How can a binder grip a site where greasy leucines lie among charged arginines and lysines, spread over helices, a loop and a short strand? That is the problem posed by this antibiotic biosynthesis monooxygenase from Actinomycetota. All structures and binding outcomes here are computed predictions, not laboratory measurements.

Target: MSIVVVATAFPVPEHRAEVIAAFEEAITRVHDEPGVERYALHEGPDRLVMIEEYESAEARSEHLKGKALGDLRSALEGKLSSALDVQVLTPHPAGDPQKGAL

Starting nanobody: QVQLQESGGGLVQPGGSLRLSCAASGFTIDDYTMSWVRQAPGEGREWVSDILSEGGVIFYADSVKGRFTIARDNVKNTLYLLMDSLKSDDTAVYYCARSNRQFTFGVLSAYDHWGQGTQVTVSS

Computed backbone of the complex, before any changes:
């Protein structure tokens, strides 16, 4: 069963560029991990949002244990104003397959 | 009443080892992200390690990777920090902390309960 994750980071403003760079580094590595179907960074005025999709809970568990996430964690130390907001979601496809599903 | 009680600190020579314990009561540690955070003399609190409720996923600060091991015993409801190859820079008060957030990324405001701390002194 696929899993969608919405992870929101709140960078300290002075470190925003560094946080973006750290996510960009993680993206190149995460895209090579088995079972990762989407790992896509989005920007808001005061936040960064990673929209993620895993083919299974096992794929997500392996991502959580992976070196890419561990290195990202280290790179972000001291650069966030709050803990990540992480929402783990079950897909609810509806309507047009392209517009109503990820 | 949520309580966290650390123990196992002490004086040790460089290169030595210690095991810290954190006994938890009032909640099940397996349900929360549990952490070790330390504070060296005259400094702010520095995150050391997290163990997440989800799958037992573990993170370490770069300064302790390869030397420290976080673990939990769900039967005893106790968190551990196994500290090897200790250096003088590891001298600090070590706190056990709880968060209802999975991913703290070392942000101290994410912890909603703290223990009283246990002193670790690494001295030749």
């Amino acid at each position: 069963m696929s899993i969608v994750v919405v992870a929101t980071a709140f960078p300290v403003p002075e470190h925003r560029a560094e946080v973006i760079a750290a996510f960009e580094e993680a993206i190149t590595r995460v895209h090579d991990e088995p079972g990762v179907e989407r790992y896509a960074l989005h920007e808001g005025p005061d936040r960064l949002v990673m929209i993620e999709e895993y083919e299974s809970a096992e794929a997500r568990s392996e991502h959580l244990k992976g070196k890419a996430l561990g290195d990202l964690r280290s790179a972000l130390e001291g650069k966030l104003s709050s803990a990540l907001d992480v929402q783990v979601l079950t897909p609810h496809p509806a309507g047009d397959p392209q517009k109503g599903a990820l | 009443q949520v309580q966290l009680q650390e123990s196992g600190g002490g004086l040790v020579q460089p290169g030595g080892s210690l095991r810290l314990s954190c006994a938890a009561s009032g909640f099940t540690i397996d349900d929360y992200t549990m952490s070790w955070v330390r504070q060296a003399p005259g400094e702010g609190r520095e995150w050391v390690s997290d163990i997440l409720s989800e799958g037992g996923v573990i993170f370490y600060a770069d300064s302790v990777k390869g030397r420290f091991t976080i673990a939990r015993d769900n039967v005893k409801n106790t968190l551990y920090l196994l500290m090897d190859s200790l250096k003088s820079d590891d001298t600090a008060v070590y706190y056990c902390a709880r968060s209802n957030r999975q991913f703290t990324f070392g942000v101290l405001s994410a912890y909603d309960h703290w223990g009283q701390g246990t002193q670790v002194t690494v001295s030749s």

Numbering runs sequentially along each chain, not by an antibody scheme. In the nanobody's CDR2 loop, E54 forms a salt bridge with target R60, while V57 and F59 rest on the helical surface. In CDR3, R101, F103, F105 and V107 reach the target's loop and its surroundings. Each mutant is built on the running best, initially this design, and its mutations carry forward only where stated.

## Mutant 1

Problem: How would V57Y + G106Y change the interaction with the target?

Solution: They are predicted to weaken it. Binder V57 lies against target L64, and binder G106 grazes target R73. Two tyrosines may be too bulky here, but the mutant cannot be placed confidently, so its contacts are unknown.

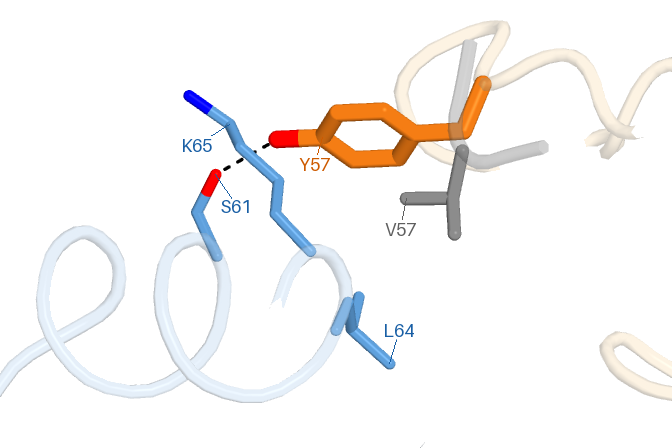
V57Y near target S61, L64 and K65, with the old side chain gray, the new one orange and target residues blue. The close-ups each come from a single predicted structure, whose polar contacts are dashed; the description keeps to bonds found in a majority of the models.

## Mutant 2

Problem: What is the predicted effect of E54Y + V107S on binding?

Solution: Negative. E54Y removes the charge that pairs with target R60, and V107S puts a hydroxyl where valine meets target L80 and S82. No reliable pose emerges, and either loss could be responsible.

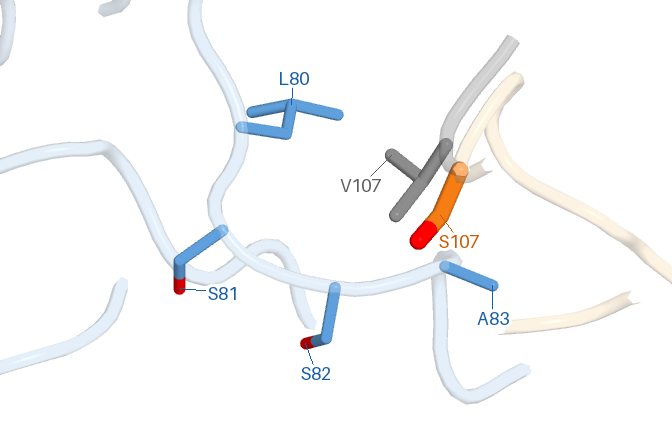
V107S, overlaid on the earlier design's pose, beside target L80 and S82.

## Mutant 3

Problem: Is F59M + F105L likely to strengthen binding?

Solution: No, predicted binding weakens. Binder F59 covers target L69, G70 and R73, while binder F105 nestles among target R73, L76, L80 and L84. Both replacements are hydrophobic, yet the pose becomes uncertain, suggesting that at least one ring's shape matters.

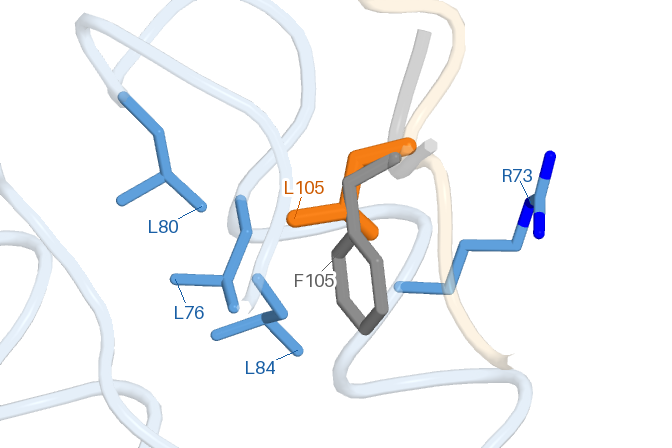
F105L among target R73, L76, L80 and L84.

## Mutant 4

Problem: How would Q102L change the interaction?

Solution: It is predicted to strengthen it, and Q102L joins the running best. The glutamine has no steady partner, whereas leucine brushes target R60 and V86. Binder F103 gains contact with target L69, although binder D62 loses its hydrogen bond to target S74. With so light a touch, leucine may help mainly by settling CDR3.

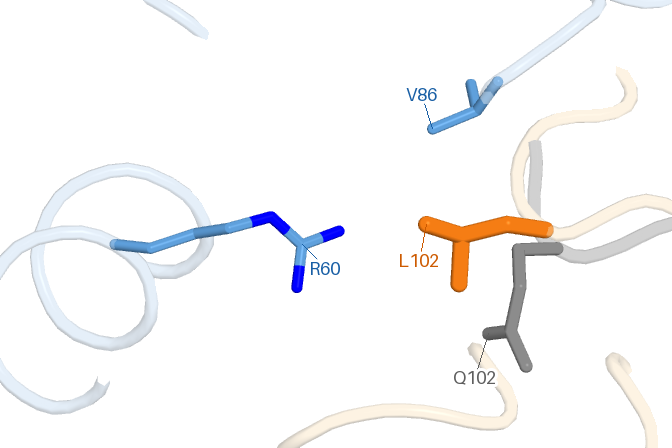
Q102L beside target R60 and V86.

## Mutant 5

Problem: What is the predicted effect of I29F + E54D on binding?

Solution: Strongly negative. Binder I29, in CDR1, makes no lasting target contact, while E54 pairs with target R60. The mutant has no dependable pose. Aspartate keeps the charge but may fall short of the arginine, or phenylalanine may disturb the nanobody's own loops.

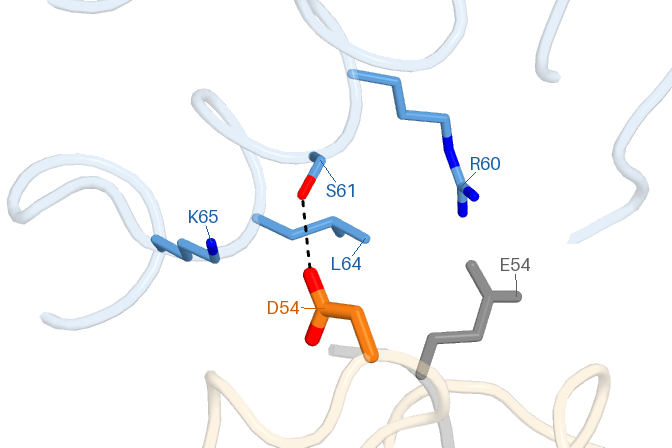
E54D near target R60, S61, L64 and K65.

## Mutant 6

Problem: Is F105W + G106A likely to strengthen binding?

Solution: No, modelled binding is far weaker. Binder F105 occupies a leucine-lined patch, and G106 skims target R73 and E77. The new arrangement is unresolved: tryptophan may overfill the patch, or alanine may restrict a bend that glycine allows.

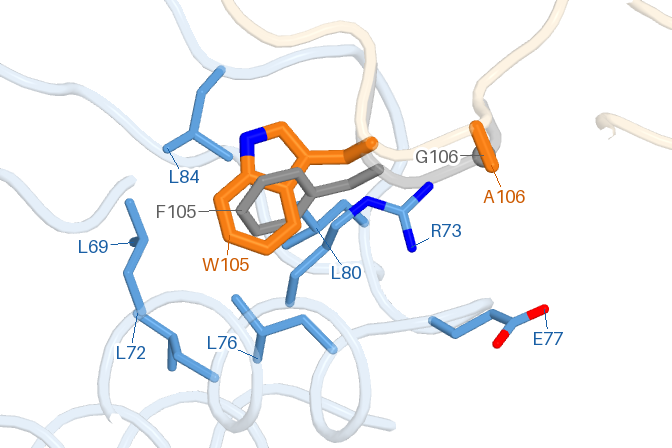
F105W + G106A with target R73, L76, E77, L80 and L84.

## Mutant 7

Problem: How would E54R + F105M change the interaction?

Solution: They are expected to weaken it greatly. E54R turns the partner of target R60 into a like charge, and F105M trades a rigid ring against target L76, L80 and L84 for a flexible chain. Both are plausible costs, but there is no trustworthy pose to examine.

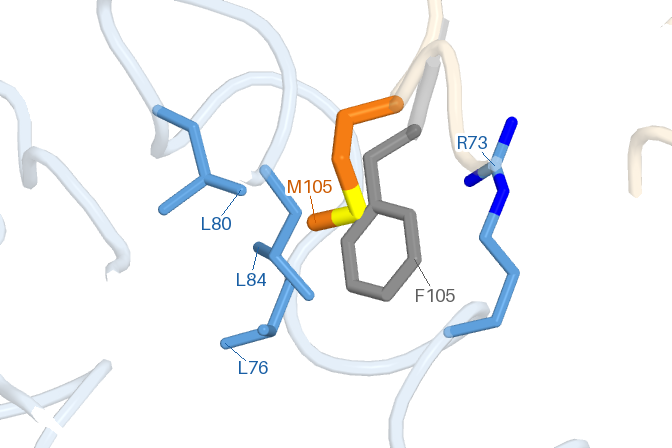
F105M, superimposed on the earlier design's pose, with target R73, L76, L80 and L84.

## Mutant 8

Problem: What is the computed effect of E54D + R101T on binding?

Solution: Strongly negative. Binder R101 rests on target A83 and hydrogen-bonds to its backbone, which short threonine may fail to reach. The pose is again uncertain. Two poor results with E54D cast suspicion on shortening the partner of target R60, though neither isolates it.

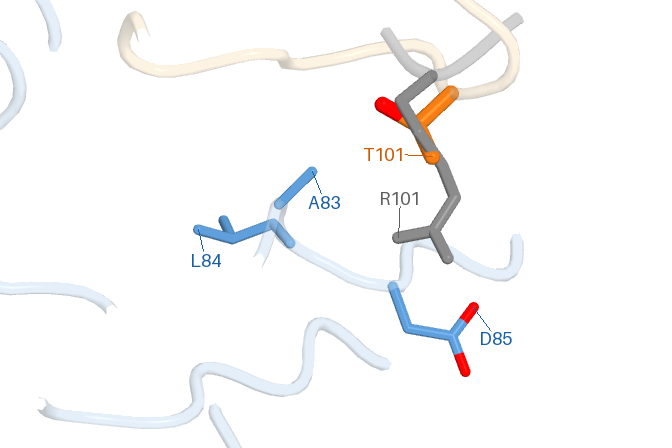
R101T beside target A83, L84 and D85.

## Mutant 9

Problem: Is V57T likely to strengthen binding?

Solution: No, it is predicted to weaken it. Valine touches target L64, whereas the threonine mutant finds no convincing placement. The two side chains are similar in size, so the likely cost is a polar hydroxyl against a nonpolar surface.

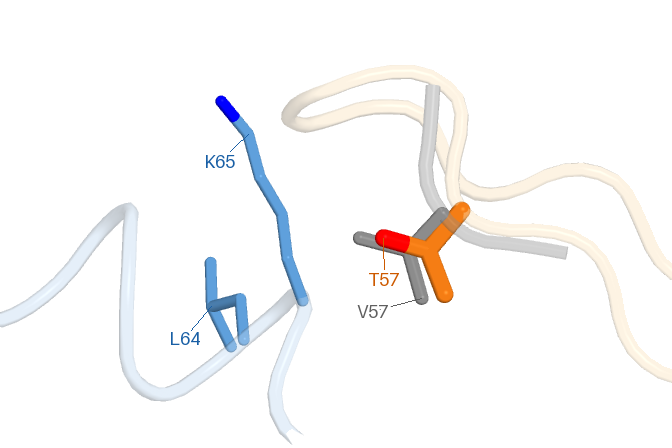
V57T beside target L64 and K65.

## Mutant 10

Problem: How would F103V change the interaction?

Solution: It weakens the modelled interaction. Binder F103 contacts target L64, L69, L84 and V86, and forms a backbone-to-backbone hydrogen bond with L84. Valine keeps only the V86 contact, perhaps because it is too short to seat the loop. Binder D62 regains target S74 and binder F105 picks up target L69, without making up the loss.

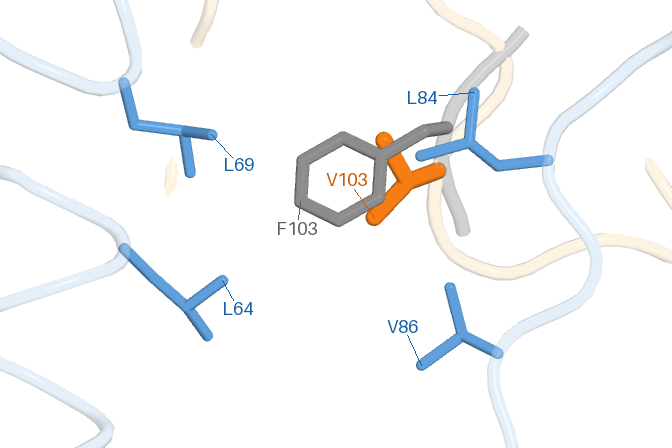
F103V among target L64, L69, L84 and V86.

## Mutant 11

Problem: What is the predicted effect of F59L + F103Y on binding?

Solution: Strongly negative. F59L removes the flat ring lying over target G70 and R73, while F103Y brings a hydroxyl toward target L64, L69, L84 and V86. Lost packing or a buried polar group could explain it, but the mutant's position is too uncertain to tell.

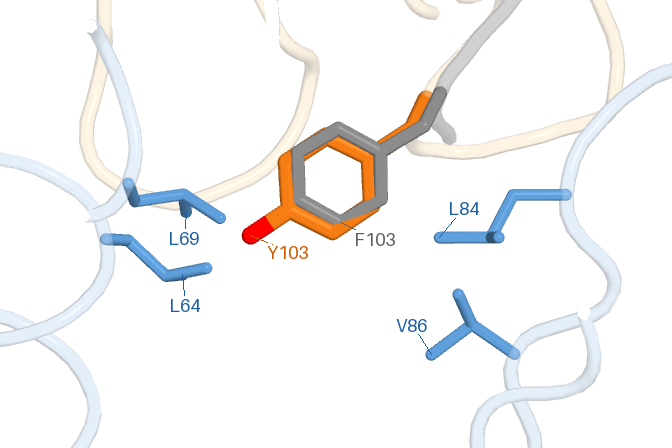
F103Y with target L64, L69, L84 and V86.

## Mutant 12

Problem: Is R101K + L102Q likely to strengthen binding?

Solution: No, the prediction is about neutral, and the running best stands. Lysine still leans on target A83 but lacks arginine's hydrogen bond. The light contacts of binder L102 vanish, and binder F103 leaves target L69. Since undoing Q102L should cost something, lysine may be compensating, though the contacts do not show how.

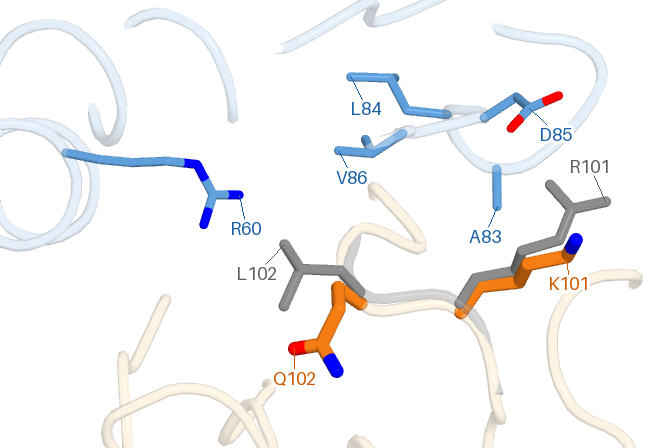
R101K + L102Q near target R60, A83 and V86.

## Mutant 13

Problem: How would F103I + V107N change the interaction?

Solution: They are predicted to weaken it sharply. Isoleucine, like valine, branches next to the backbone and may fit poorly against target L84 and V86. Asparagine puts an amide where binder V107 meets target L80. No reliable pose results, and the two effects cannot be separated.

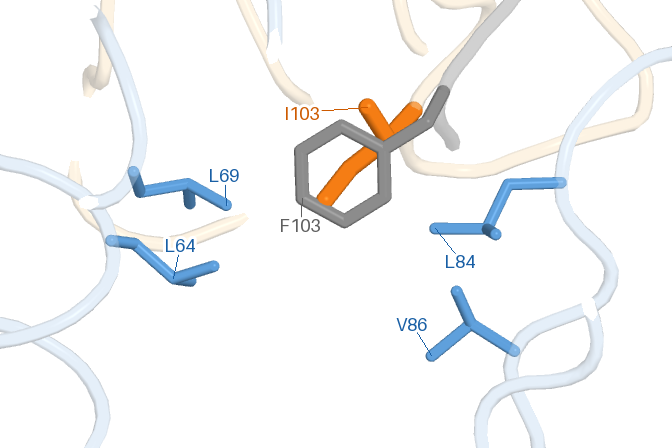
F103I near target L64, L69, L84 and V86.

## Mutant 14

Problem: What is the expected effect of F103Q on binding?

Solution: Negative. The ring's neighbours, target L64, L69, L84 and V86, all have hydrocarbon side chains. Glutamine's contacts cannot be assigned, but its amide would probably shed water there without finding good replacement partners.

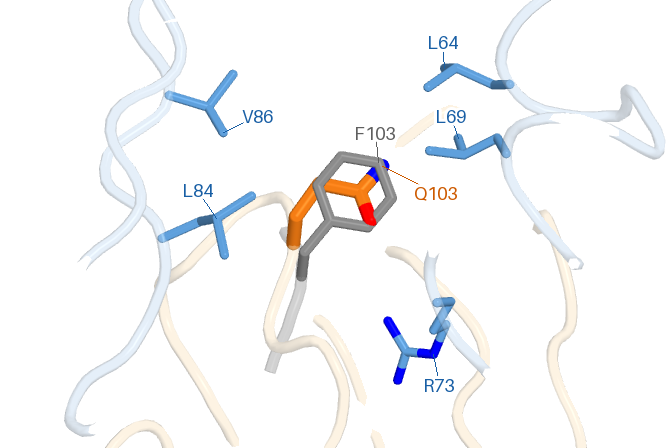
F103Q with target L64, L69, R73, L84 and V86.

## Mutant 15

Problem: Is R101K + F103L likely to strengthen binding?

Solution: Yes, predicted binding improves greatly, and both mutations enter the running best. Binder K101 stays against target A83 without the hydrogen bond. Binder L103 gives up target L64 and L69 but keeps L84, V86 and the backbone bond. Contacts alone do not explain the gain, and neither mutation earns sole credit. Leucine, branching farther out than valine or isoleucine, may simply fit more comfortably.

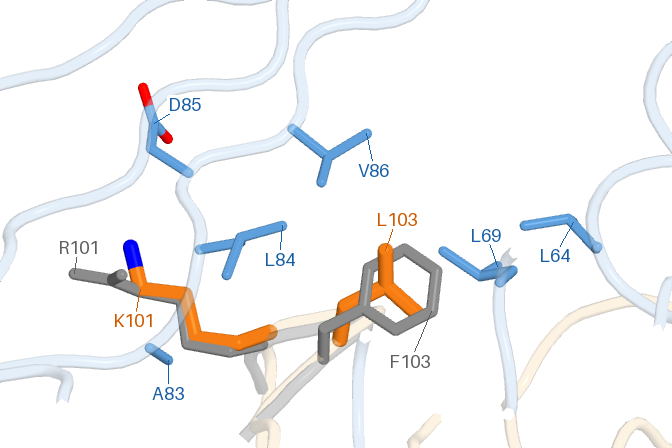
R101K + F103L with target L64, L69, A83, L84 and V86.

## Mutant 16

Problem: How would F59L + L103F change the interaction?

Solution: They greatly weaken the computed interaction. Binder F59 spans target L69, G70 and R73, but leucine retains only R73. The restored binder F103 reaches target L64 and L69 again, yet lacks the backbone bond to L84. Either loss may outweigh the added packing.

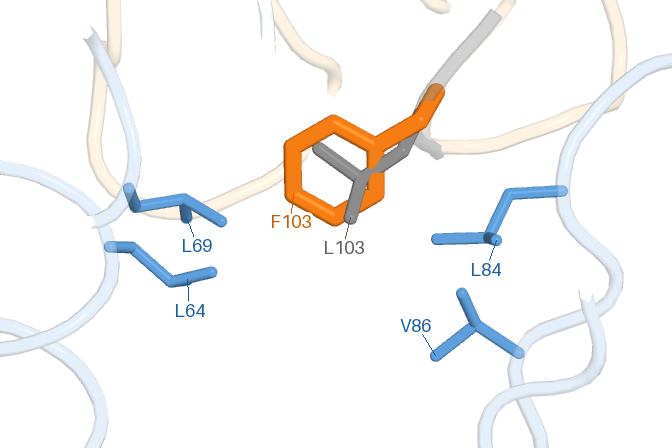
L103F among target L64, L69, L84 and V86.

## Mutant 17

Problem: What is the predicted effect of G55A + V57A on binding?

Solution: Positive, and both mutations are kept. Binder G55 only skims target K65, whereas A55 settles against target S61 and L64. Binder A57 preserves valine's contacts with target L64 and K65. Adding a methyl at one position and trimming the other may let CDR2 lie more snugly along the helix.

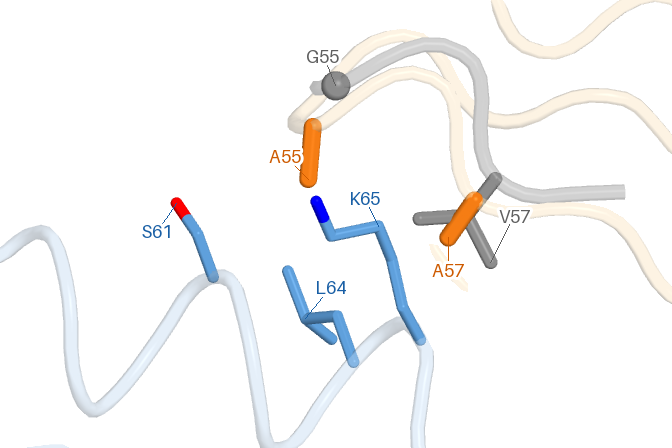
G55A + V57A beside target S61, L64 and K65.

## What the target wants

The best design overall carries G55A + V57A + R101K + Q102L + F103L. It has a confidently modelled interface and is predicted to bind far better than the start.

Final nanobody: QVQLQESGGGLVQPGGSLRLSCAASGFTIDDYTMSWVRQAPGEGREWVSDILSEAGAIFYADSVKGRFTIARDNVKNTLYLLMDSLKSDDTAVYYCARSNKLLTFGVLSAYDHWGQGTQVTVSS

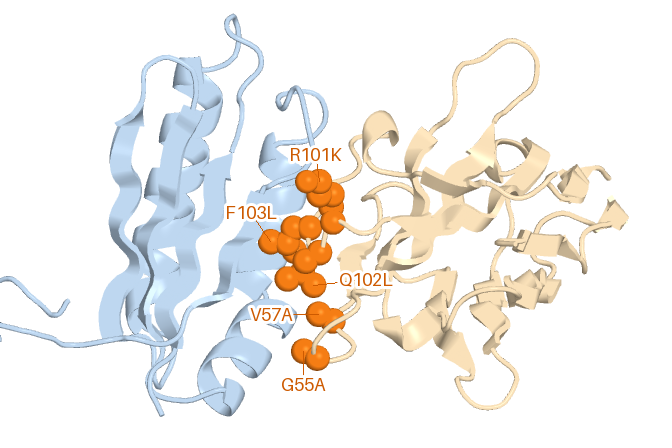
The whole final complex, with the target pale blue, the binder pale orange and side chains that differ from the start as orange spheres.

Along the target's helices, the predictions favor binder E54 to pair with target R60, small nonpolar residues at binder positions 55 and 57 against target L64, and binder F59 across target L69, G70 and R73. From the nanobody framework, W47 rests on target R73 and D62 hydrogen-bonds to target S74.

In CDR3, they favor K101 beside target A83, followed by largely hydrophobic contacts: L102 with its light touch, L103 against target L84 and V86 with its backbone hydrogen bond intact, F105 among target L72, L76, L80 and L84, and V107 on target L80 and S82.

Single mutations argue most directly against polar side chains at binder positions 57 and 103, and against valine at 103. Paired mutations add less certain warnings: avoid shortening E54 or changing its charge, replacing the rings of F59 or F105, enlarging G106, or making V107 polar. Overall, the predictions favor nonpolar side chains sized to fit over sheer bulk, with the salt bridge preserved.